# Side-chain swaps in a nanobody directed at an actinomycete lipase

The target was a lipase from Actinomycetes, possibly one domain of it: MTIKRGHPHRFAITARDVSFLLDRLTGRHPAWRNAGLIDQSRIAMAGHSIGGSAAVAAMATDPRIRAGIDMDGGVFSPVPAGGLGGRPFMLLGAQESRPGQTGTGEASWDPNWQRLDGWKRWITLDDSNHFTFTDWPTMSDQLGLPPLSPLPGARSVDLTRRYVGAFFDQHLKGVPQPLLDGPSPEAPEVRFHHP

The starting nanobody, numbered sequentially rather than by an antibody scheme, was: QVQLVETGGGLVQAGGSLRLSCVASGGTSSIILMGWFRQAPGKERDFVAGIYLGDGFTYYQDSVKGRFTISRDNAKNTVYLQMNSLKPEDTAVYYCKAQSAGGFTGSDEGVVWGRGTLVTVSS

Predicted complex (target, then binder):
């Protein structure tokens, strides 16, 4: 076991931190005075890069997390062979994060896609890169710096918010979202994969 | 430790109905999520339906929506799967699964499976 290969125990530790937080927010004596505002039926997790792997790990160990999104992150704590209890999961990737192109190991998206056992989507953004799913391209554009990606920062933020928002509306609130069902003329950058 | 026992499987004609039961025993107060899965001969195990025991929230695989209903009776530690409008492709061994938060179980992340009950739908 080496530091270079990403260690499943790191994501298990992060998953325990998420479960600890949920214990402290949803128990009989919550640590937060406004914990009563938390709708426990609407807890989901989305993460970018390493945080995407953490979403998988947290869902694998904690059923209170009802849905998840991995934004362009390798799955270093792989989806269990038994899946995620049929809970919804979305892979939202940069242009290069397409089927067959996310690596060849167990952290790649192809074997993890096969193990996702509920509603699932594999979506990529054309003209994007790993940083597209952060505020960095927008801040770089606003500062007049060289572009961090061909997709403009304001556009990438808009698309990310629309698709992440649609995912939450559908799976936490029960509101059908046609945006998640296939390509839209208003978002030609968004590509759906069906491996 | 938690144990799950499924009952209610059997032979039924296409278009018919069956109700499966899954009775949980042992440290059941820690169970948060229960669900039904199925495995047809030569196929991988597939998700069918899930239910959260705390608030009764349910979710389904698309192929069974409108035909199958998952429900619970917390007083009996039992989860049911009402299967209506059955089709030959619903033929499978049906398994019950229970999941607690990982910190409650220790060893295998709080997942327990039942032994399964066979459902055969004849055409």
């Amino acid at each position: 076991m080496t530091i270079k290969r990403g260690h499943p125990h790191r994501f298990a530790i992060t998953a325990r931190d998420v479960s600890f937080l949920l214990d402290r927010l949803t128990g009989r004596h919550p640590a937060w005075r406004n914990a009563g505002l938390i709708d426990q039926s609407r807890i989901a997790m989305a993460g970018h890069s390493i945080g995407g792997s953490a979403a998988v790990a947290a869902m694998a160990t904690d059923p209170r997390i009802r849905a998840g999104i991995d934004m362009d992150g390798g799955v270093f704590s792989p989806v269990p062979a038994g899946g995620l209890g049929g809970r919804p999961f979305m892979l939202l990737g940069a242009q290069e994060s397409r089927p067959g192109q996310t690596g060849t190991g167990e952290a790649s998206w192809d074997p993890n896609w096969q193990r996702l056992d509920g509603w699932k989507r594999w979506i990529t953004l054309d003209d994007s890169n790993h940083f597209t799913f952060t505020d960095w391209p927008t801040m770089s554009d606003q500062l007049g710096l060289p572009p961090l990606s061909p997709l403009p920062g304001a556009r990438s933020v808009d698309l990310t918010r629309r698709y992440v928002g649609a995912f939450f509306d559908q799976h936490l609130k029960g509101v059908p979202q046609p945006l998640l069902d296939g390509p839209s003329p208003e978002a030609p950058e968004v590509r759906f994969h069906h491996p | 430790q938690v144990q799950l026992v499924e009952t209610g499987g059997g032979l039924v004609q296409a278009g018919g109905s069956l109700r499966l039961s899954c009775v949980a025993s042992g440290g059941t107060s820690s169970i948060i999520l229960m669900g039904w899965f199925r495995q047809a001969p030569g196929k991988e195990r597939d998700f069918v339906a899930g239910i959260y025991l705390g608030d009764g929230f349910t979710y389904y695989q698309d192929s069974v929506k409108g035909r199958f209903t998952i429900s619970r009776d917390n007083a009996k530690n039992t989860v049911y799967l009402q299967m209506n409008s059955l089709k030959p492709e619903d033929t499978a061994v049906y398994y019950c699964k229970a999941q607690s938060a990982g910190g409650f179980t220790g060893s295998d992340e709080g997942v327990v499976w039942g032994r399964g009950t066979l459902v055969t739908v004849s055409s």

All structures and binding outcomes described here were predicted by computer, and none was measured.

## Step 1: Y59L

The swap Y59L, in the binder's CDR2, was expected to hurt binding badly. Tyr59 had hydrogen-bonded to the backbone of the target's Gly85 and rested against Gly86 and Arg87 in the same loop. With leucine, the nanobody could not be placed reliably on the lipase. A glycine-rich loop offers mostly exposed backbone, which suits a flat ring bearing a hydroxyl, and leucine probably fell short because it has neither feature. The starting design was retained.

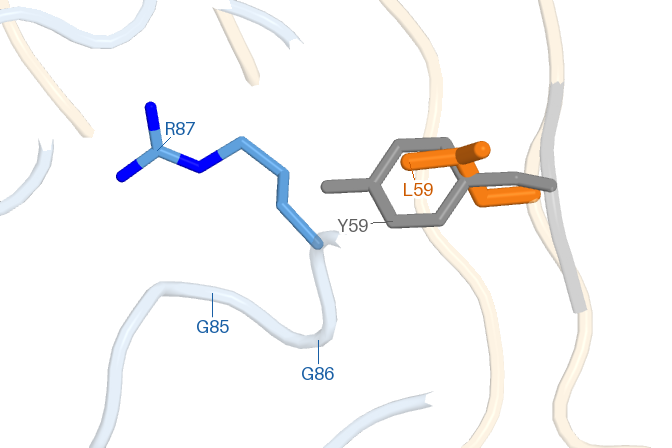
Y59L beside the target's Gly85, Gly86 and Arg87, with the variant laid onto the earlier pose; close-ups show the old side chain in gray, the new one in orange and target residues in blue. Here and below, any dashes link polar atoms that lie close in one sampled model; the text follows the consensus of the predictions, so the two can differ.

## Step 2: F57Q and K97Q

Together, F57Q in CDR2 and K97Q in CDR3 greatly reduced predicted binding. Binder Phe57 had only grazed the target's Arg66 and His171, and binder Lys97 had lain just within reach of Gly82 and Gly85. Such light contacts did not explain why the variant lacked a trustworthy binding arrangement. The loss of an aromatic ring, a positive charge or both may have mattered, and neither swap was kept.

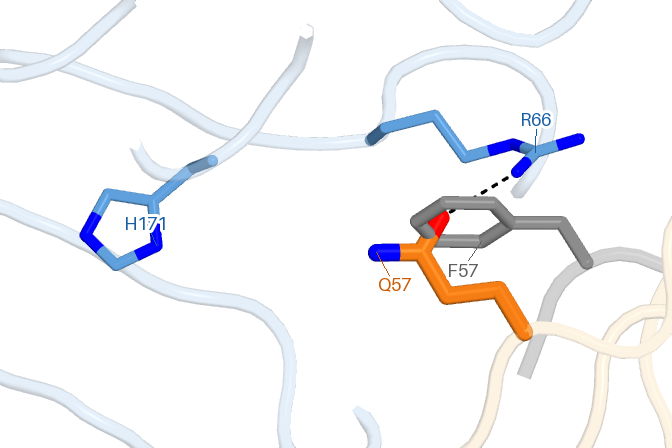
F57Q with the target's Arg66 and His171.

## Step 3: G102S

G102S, in CDR3, was computed to be favorable. The backbone of binder Gly102 had formed a hydrogen bond with that of the target's Thr61, whereas Ser102 made no lasting contact with the lipase. Binder Gln99 also lost its hydrogen bond to the backbone of target Ala60, so the contacts did not account for the gain. Serine allows fewer backbone conformations than glycine and may have steadied the loop. This variant became the best design so far.

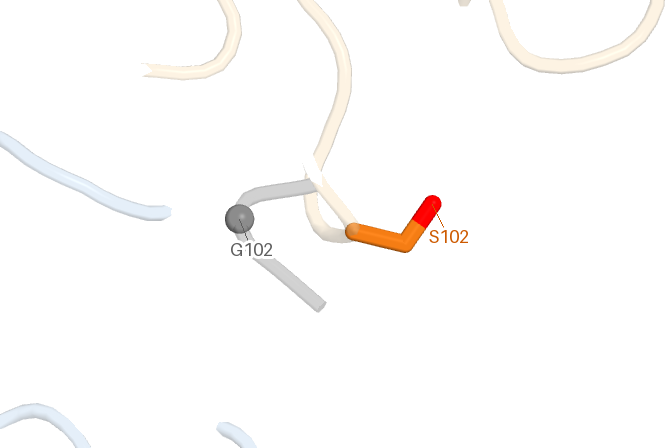
G102S, with the old binder laid onto the new pose and no target residue near enough to be drawn.

## Step 4: Y52L

Predicted binding fell sharply with Y52L, in CDR2. Binder Tyr52 had hydrogen-bonded to the backbone of the target's Pro63 while lying against both Pro63 and Arg66. The leucine variant yielded no dependable model of the complex. Aromatic rings sit well against proline and arginine, and the tyrosine hydroxyl can fix that arrangement with a directional bond. Hydrophobic bulk alone was apparently insufficient, and Tyr52 stayed.

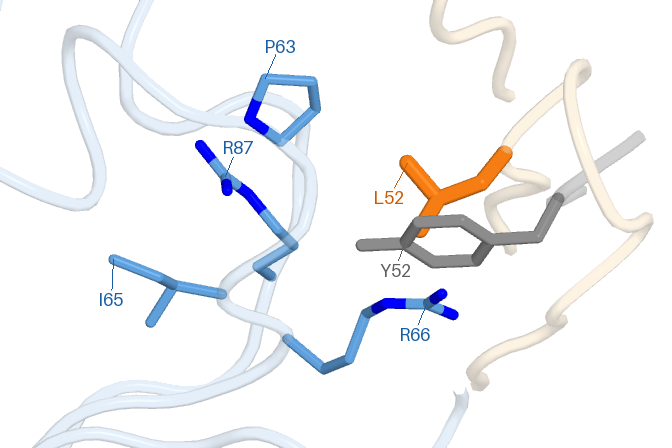
Y52L among the target's Pro63, Ile65, Arg66 and Arg87.

## Step 5: A101Y and F104Q

The CDR3 pair A101Y and F104Q was expected to help. Binder Ala101 had merely brushed the target stretch from Thr61 to Arg64. Tyr101 nestled against Asp62, Pro63 and Arg64, reached Ser19 and Asp23 on a nearby helix, and hydrogen-bonded to Asp23 and Arg64. Neither phenylalanine nor glutamine at binder position 104 engaged the target consistently.

Elsewhere, binder Leu33 met target Arg87, binder Thr105 met target Arg16, and binder Lys97 gained a hydrogen bond to the backbone of target Gly82. Binder Tyr52 eased away from the Pro63 ring. A large side chain with a polar tip plausibly suited the charged patch around position 101, although this step could not divide the credit between the swaps. Both were carried forward.

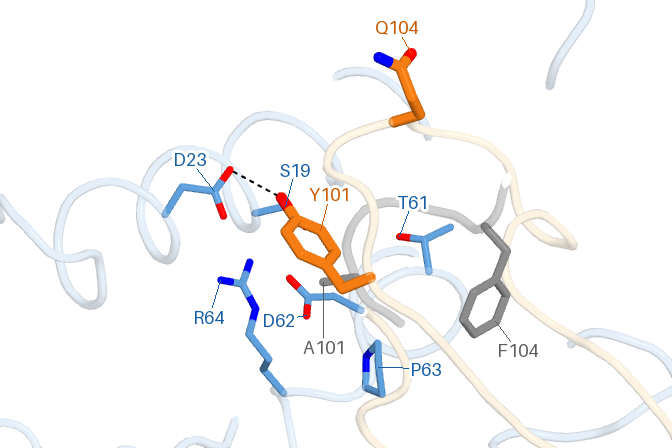
A101Y and F104Q, with the target's Ser19, Asp23, Thr61, Asp62, Pro63 and Arg64.

## Step 6: Y59T and K97Q

Combining Y59T with K97Q was computed to be strongly unfavorable. Binder Tyr59 and Lys97 had both hydrogen-bonded to the target's glycine-rich loop, at the backbone of Gly85 and Gly82 respectively. Without them, no convincing pose emerged. Threonine retains a hydroxyl but holds it much closer to the main chain than tyrosine does, while glutamine is shorter than lysine and uncharged. Either could have weakened the hold on the loop, and both were discarded.

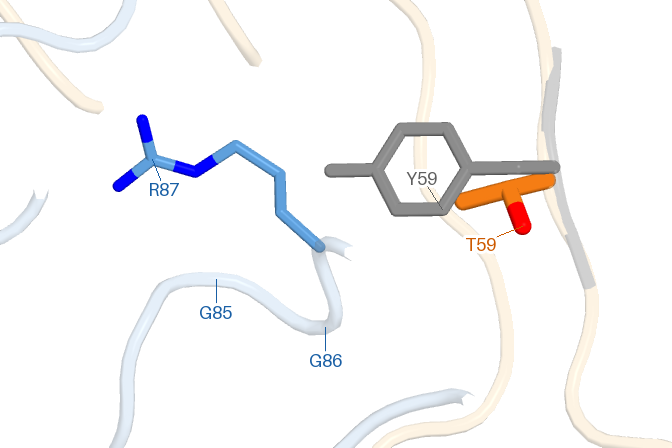
Y59T near the target's Gly85, Gly86 and Arg87, with the variant laid onto the earlier pose.

## Step 7: Y59Q and Y101L

With Y59Q and Y101L, predicted binding was much reduced. The pair removed the binder ring that covered target Gly86 and Arg87 and the one that bridged the Asp23 helix and the Asp62 to Arg64 loop. The resulting complex was too uncertain to interpret. Glutamine can hydrogen-bond but lacks a broad aromatic face, and leucine has no polar group to offer the target's Asp23 or Arg64. The separate costs were unknown, and both tyrosines remained.

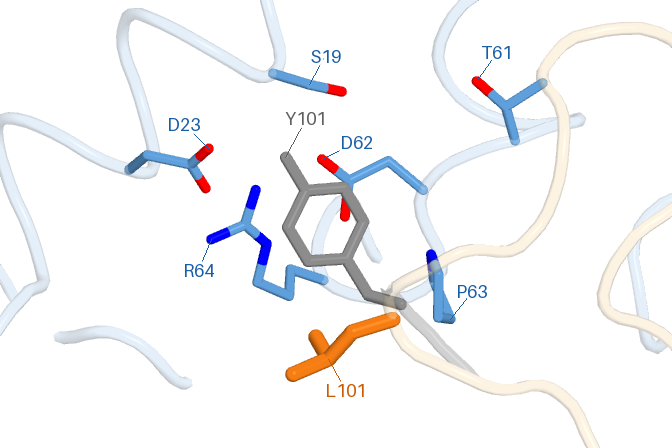
Y101L with the target's Ser19, Asp23 and Thr61 to Arg64, the variant laid onto the earlier pose.

## Step 8: K97R

K97R, at the base of CDR3, improved predicted binding. Binder Lys97 had hydrogen-bonded to the backbone of the target's Gly82, while Arg97 only skimmed Gly83, Leu84 and Gly85. The direct contacts therefore gave no clear reason for the gain. Arginine spreads its positive charge over a broad, flat group, which may have complemented the loop's backbone carbonyls or supported the binder's own fold. Arg97 joined the best design so far.

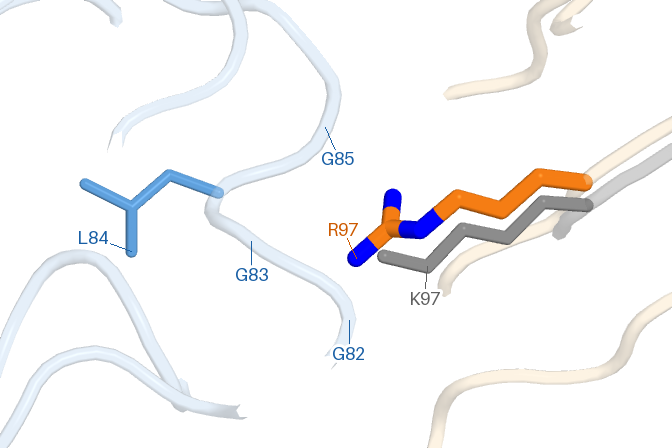
K97R alongside the target's Gly82, Gly83, Leu84 and Gly85.

## Step 9: Y101D

The swap Y101D was expected to hurt. In the best design so far, binder Tyr101 lay against the target's Ser19, Asp23, Asp62 and Arg64 and hydrogen-bonded to Asp23. Aspartate maintained none of these contacts. It was probably too short to span the patch, and its negative charge may have been unwelcome near the target's Asp23 and Asp62, despite the neighboring Arg64. The tyrosine was kept.

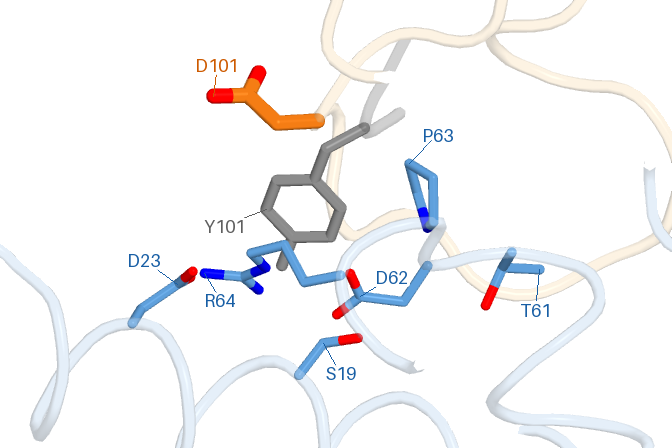
Y101D with the target's Ser19, Asp23, Thr61, Asp62, Pro63 and Arg64.

## Step 10: L33D and S102Q

L33D in CDR1 and S102Q in CDR3 were jointly computed to be highly unfavorable. Binder Leu33 had sat against the target's Pro63 and Arg87, while Ser102 had stayed largely clear of the lipase. The variant found no credible placement. Putting a carboxylate against a nonpolar proline ring could be costly even with an arginine nearby, which made L33D the likelier cause. An effect of Gln102 on the shape of CDR3 could not be excluded, and the pair was dropped.

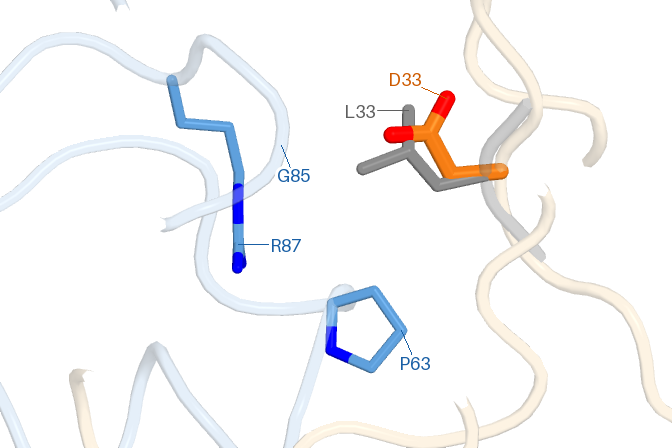
L33D near the target's Pro63, Gly85 and Arg87, with the variant laid onto the earlier pose.

## Step 11: Y52S

Y52S led to a large reduction in predicted binding. Binder Tyr52 had again been lying against the target's Pro63 and Arg66, with a hydrogen bond to the Pro63 backbone. With serine, the binder's position on the target became uncertain. Leucine had offered bulk without a hydroxyl, and serine offered a hydroxyl without bulk or reach. The two results suggested that this site called for the ring and its polar tip together, and Tyr52 stayed in place.

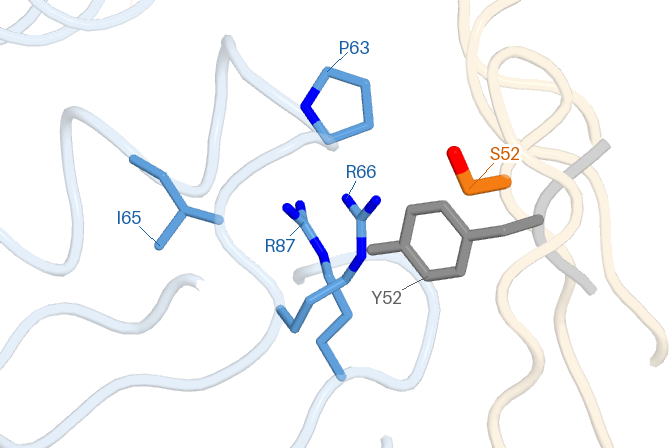
Y52S among the target's Pro63, Ile65, Arg66 and Arg87.

## Step 12: S100D

Predicted binding was essentially unchanged by S100D, in CDR3. Binder Ser100 had made glancing contact with the target's Pro63, and Asp100 was similarly peripheral to Thr61 and Pro63. Binder Glu109 came against target Ala60, while binder Thr105 lost its close fit with target Arg16. Position 100 seemed to lie far enough toward the edge of the interface to tolerate a charge, but the swap brought no advantage and was not adopted.

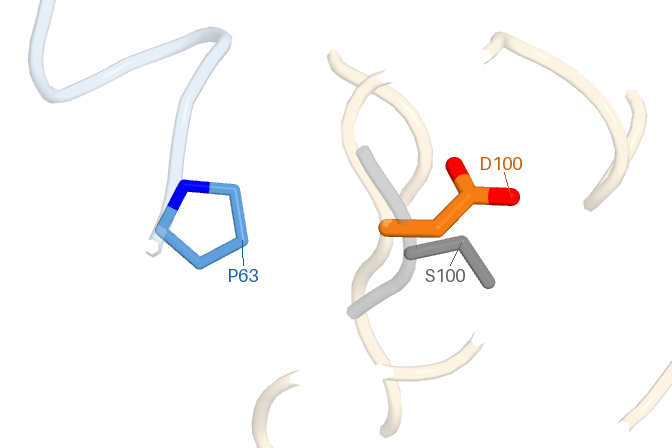
S100D next to the target's Pro63.

## Step 13: L33I and Y52L

The combination of L33I and Y52L was expected to hurt considerably. Binder Ile33 still met the target's Pro63 but touched Gly85 in place of Arg87. Binder Leu52 kept contact with target Arg66 and lost both the hydrogen bond and the ring contact with Pro63.

The whole nanobody shifted. Its framework residues Phe37 and Phe47 left target Gly85, and its Gln99 lost the hydrogen bond to the Ala60 backbone, which had re-formed since step 3. Binder Phe47 now reached target Gly118, and the binder's own Asp62 formed a hydrogen bond with target Trp119 and a salt bridge with target Arg121. These new contacts evidently did not compensate. Y52L had been damaging alone and could have explained the result, leaving the effect of Ile33 unresolved. Neither swap was retained.

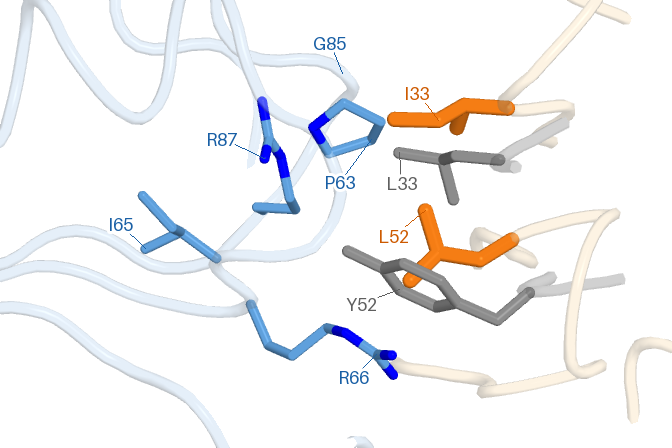
Y52L and L33I with the target's Pro63, Ile65, Arg66, Gly85 and Arg87.

## Step 14: R97G

R97G was computed to be very unfavorable. Although binder Arg97 had only lightly touched the target's Gly83, Leu84 and Gly85, removing the side chain left no reliable bound structure. The contacts were too slight to explain so large an effect. A long, positive side chain may have mattered electrostatically, or glycine may have loosened the base of CDR3. Arg97 was kept.

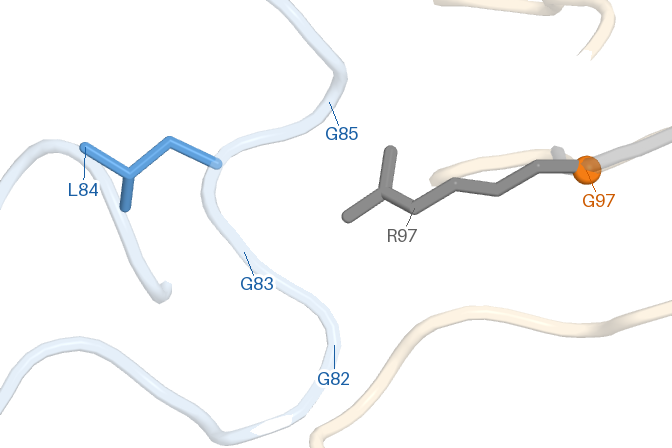
R97G beside the target's Gly82 to Gly85, with the variant laid onto the earlier pose.

## Step 15: Y101T and T105Y

Y101T and T105Y, both in CDR3, together left predicted binding about the same. Binder Thr101 touched and hydrogen-bonded to the target's Asp62, giving up tyrosine's reach to Ser19, Asp23 and Arg64. At binder position 105, threonine's contact and hydrogen bond with target Arg16 disappeared. Tyr105 instead spread over the target's Ala57, Ala60, Thr61, Ser77 and Pro78 and hydrogen-bonded to the Pro78 backbone.

Binder Ser102 also settled against target Thr61, with a hydrogen bond between their backbones, and binder Glu109 reached target Ala60. Gains around the new ring may have offset losses around the old one, though neither swap was tested alone. The best design so far stood.

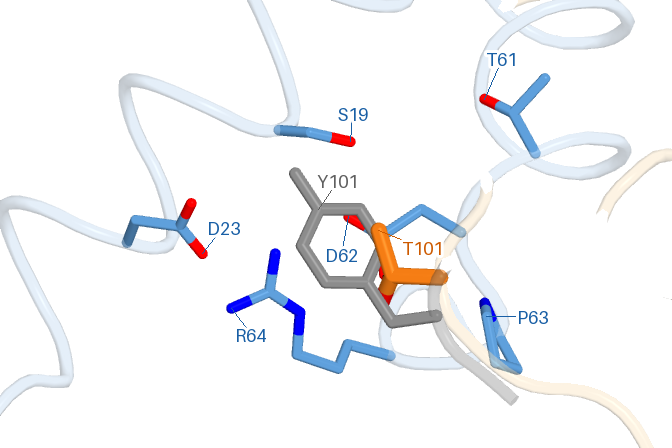
Y101T with the target's Ser19, Asp23, Thr61, Asp62, Pro63 and Arg64.

## Step 16: Q99N

Q99N, in CDR3, was expected neither to help nor to hurt appreciably. Binder Gln99 had rested on the target's Pro63 and hydrogen-bonded to the backbone of Ala60. Asparagine, shorter by a methylene group, kept the proline contact but lost the bond. As in step 3, that bond appeared dispensable. With nothing gained, Gln99 remained.

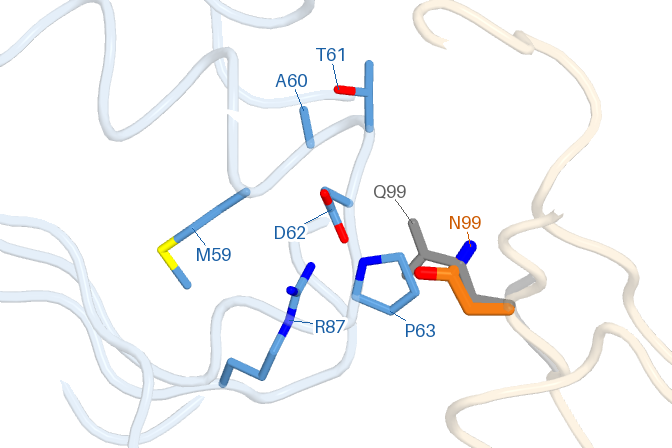
Q99N with the target's Met59, Ala60, Thr61, Asp62, Pro63 and Arg87.

## The resulting design

The best design overall came from step 8 and carried K97R, A101Y, G102S and F104Q, all in CDR3. Its predicted binding was greatly improved over the start, and its interface was modelled with confidence.

Its sequence was: QVQLVETGGGLVQAGGSLRLSCVASGGTSSIILMGWFRQAPGKERDFVAGIYLGDGFTYYQDSVKGRFTISRDNAKNTVYLQMNSLKPEDTAVYYCRAQSYSGQTGSDEGVVWGRGTLVTVSS

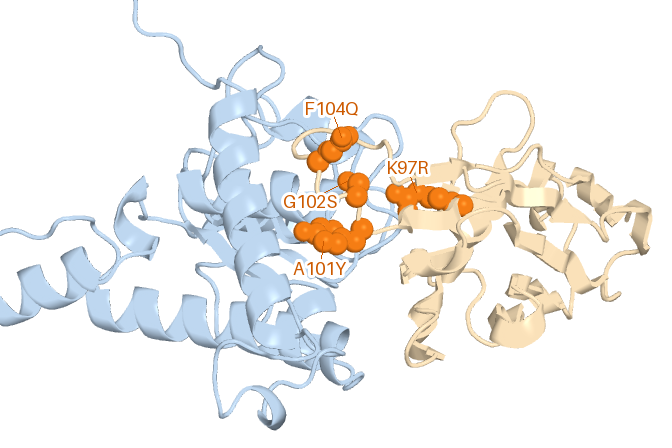
The whole final complex, with the target in pale blue, the binder in pale orange and the side chains that differ from the start as orange spheres.

## What this target wants from a binder

The predictions favored a binder that held two target loops, each with a tyrosine. Binder Tyr52 covered Pro63 and Arg66, and binder Tyr59 lay along Gly85 to Arg87. Each combined an aromatic face with a hydrogen bond to the target's backbone, and every variant lacking either one was computed to be far less favorable.

Nonpolar side chains surrounded these anchors, with binder Ile32 and Leu33 at target Pro63 and binder Phe37 and Phe47 on the glycine-rich loop. Target Arg66 formed a salt bridge with binder Asp55 and met the ring of binder Phe57. These supporting residues were never varied alone, so their individual importance was less certain.

In CDR3, the predictions favored arginine at 97 and serine over glycine at 102, for reasons the contacts did not reveal. They also favored tyrosine at 101, reaching toward target Asp23, although threonine there with tyrosine at 105 did about as well. Binder positions 99 and 100 tolerated the small polar or charged replacements tried.

The changes to avoid, by these predictions, were smaller nonaromatic residues at binder positions 52 and 59, glycine at 97, aspartate at 101 and, more tentatively, a negative charge at 33 against the target's Pro63.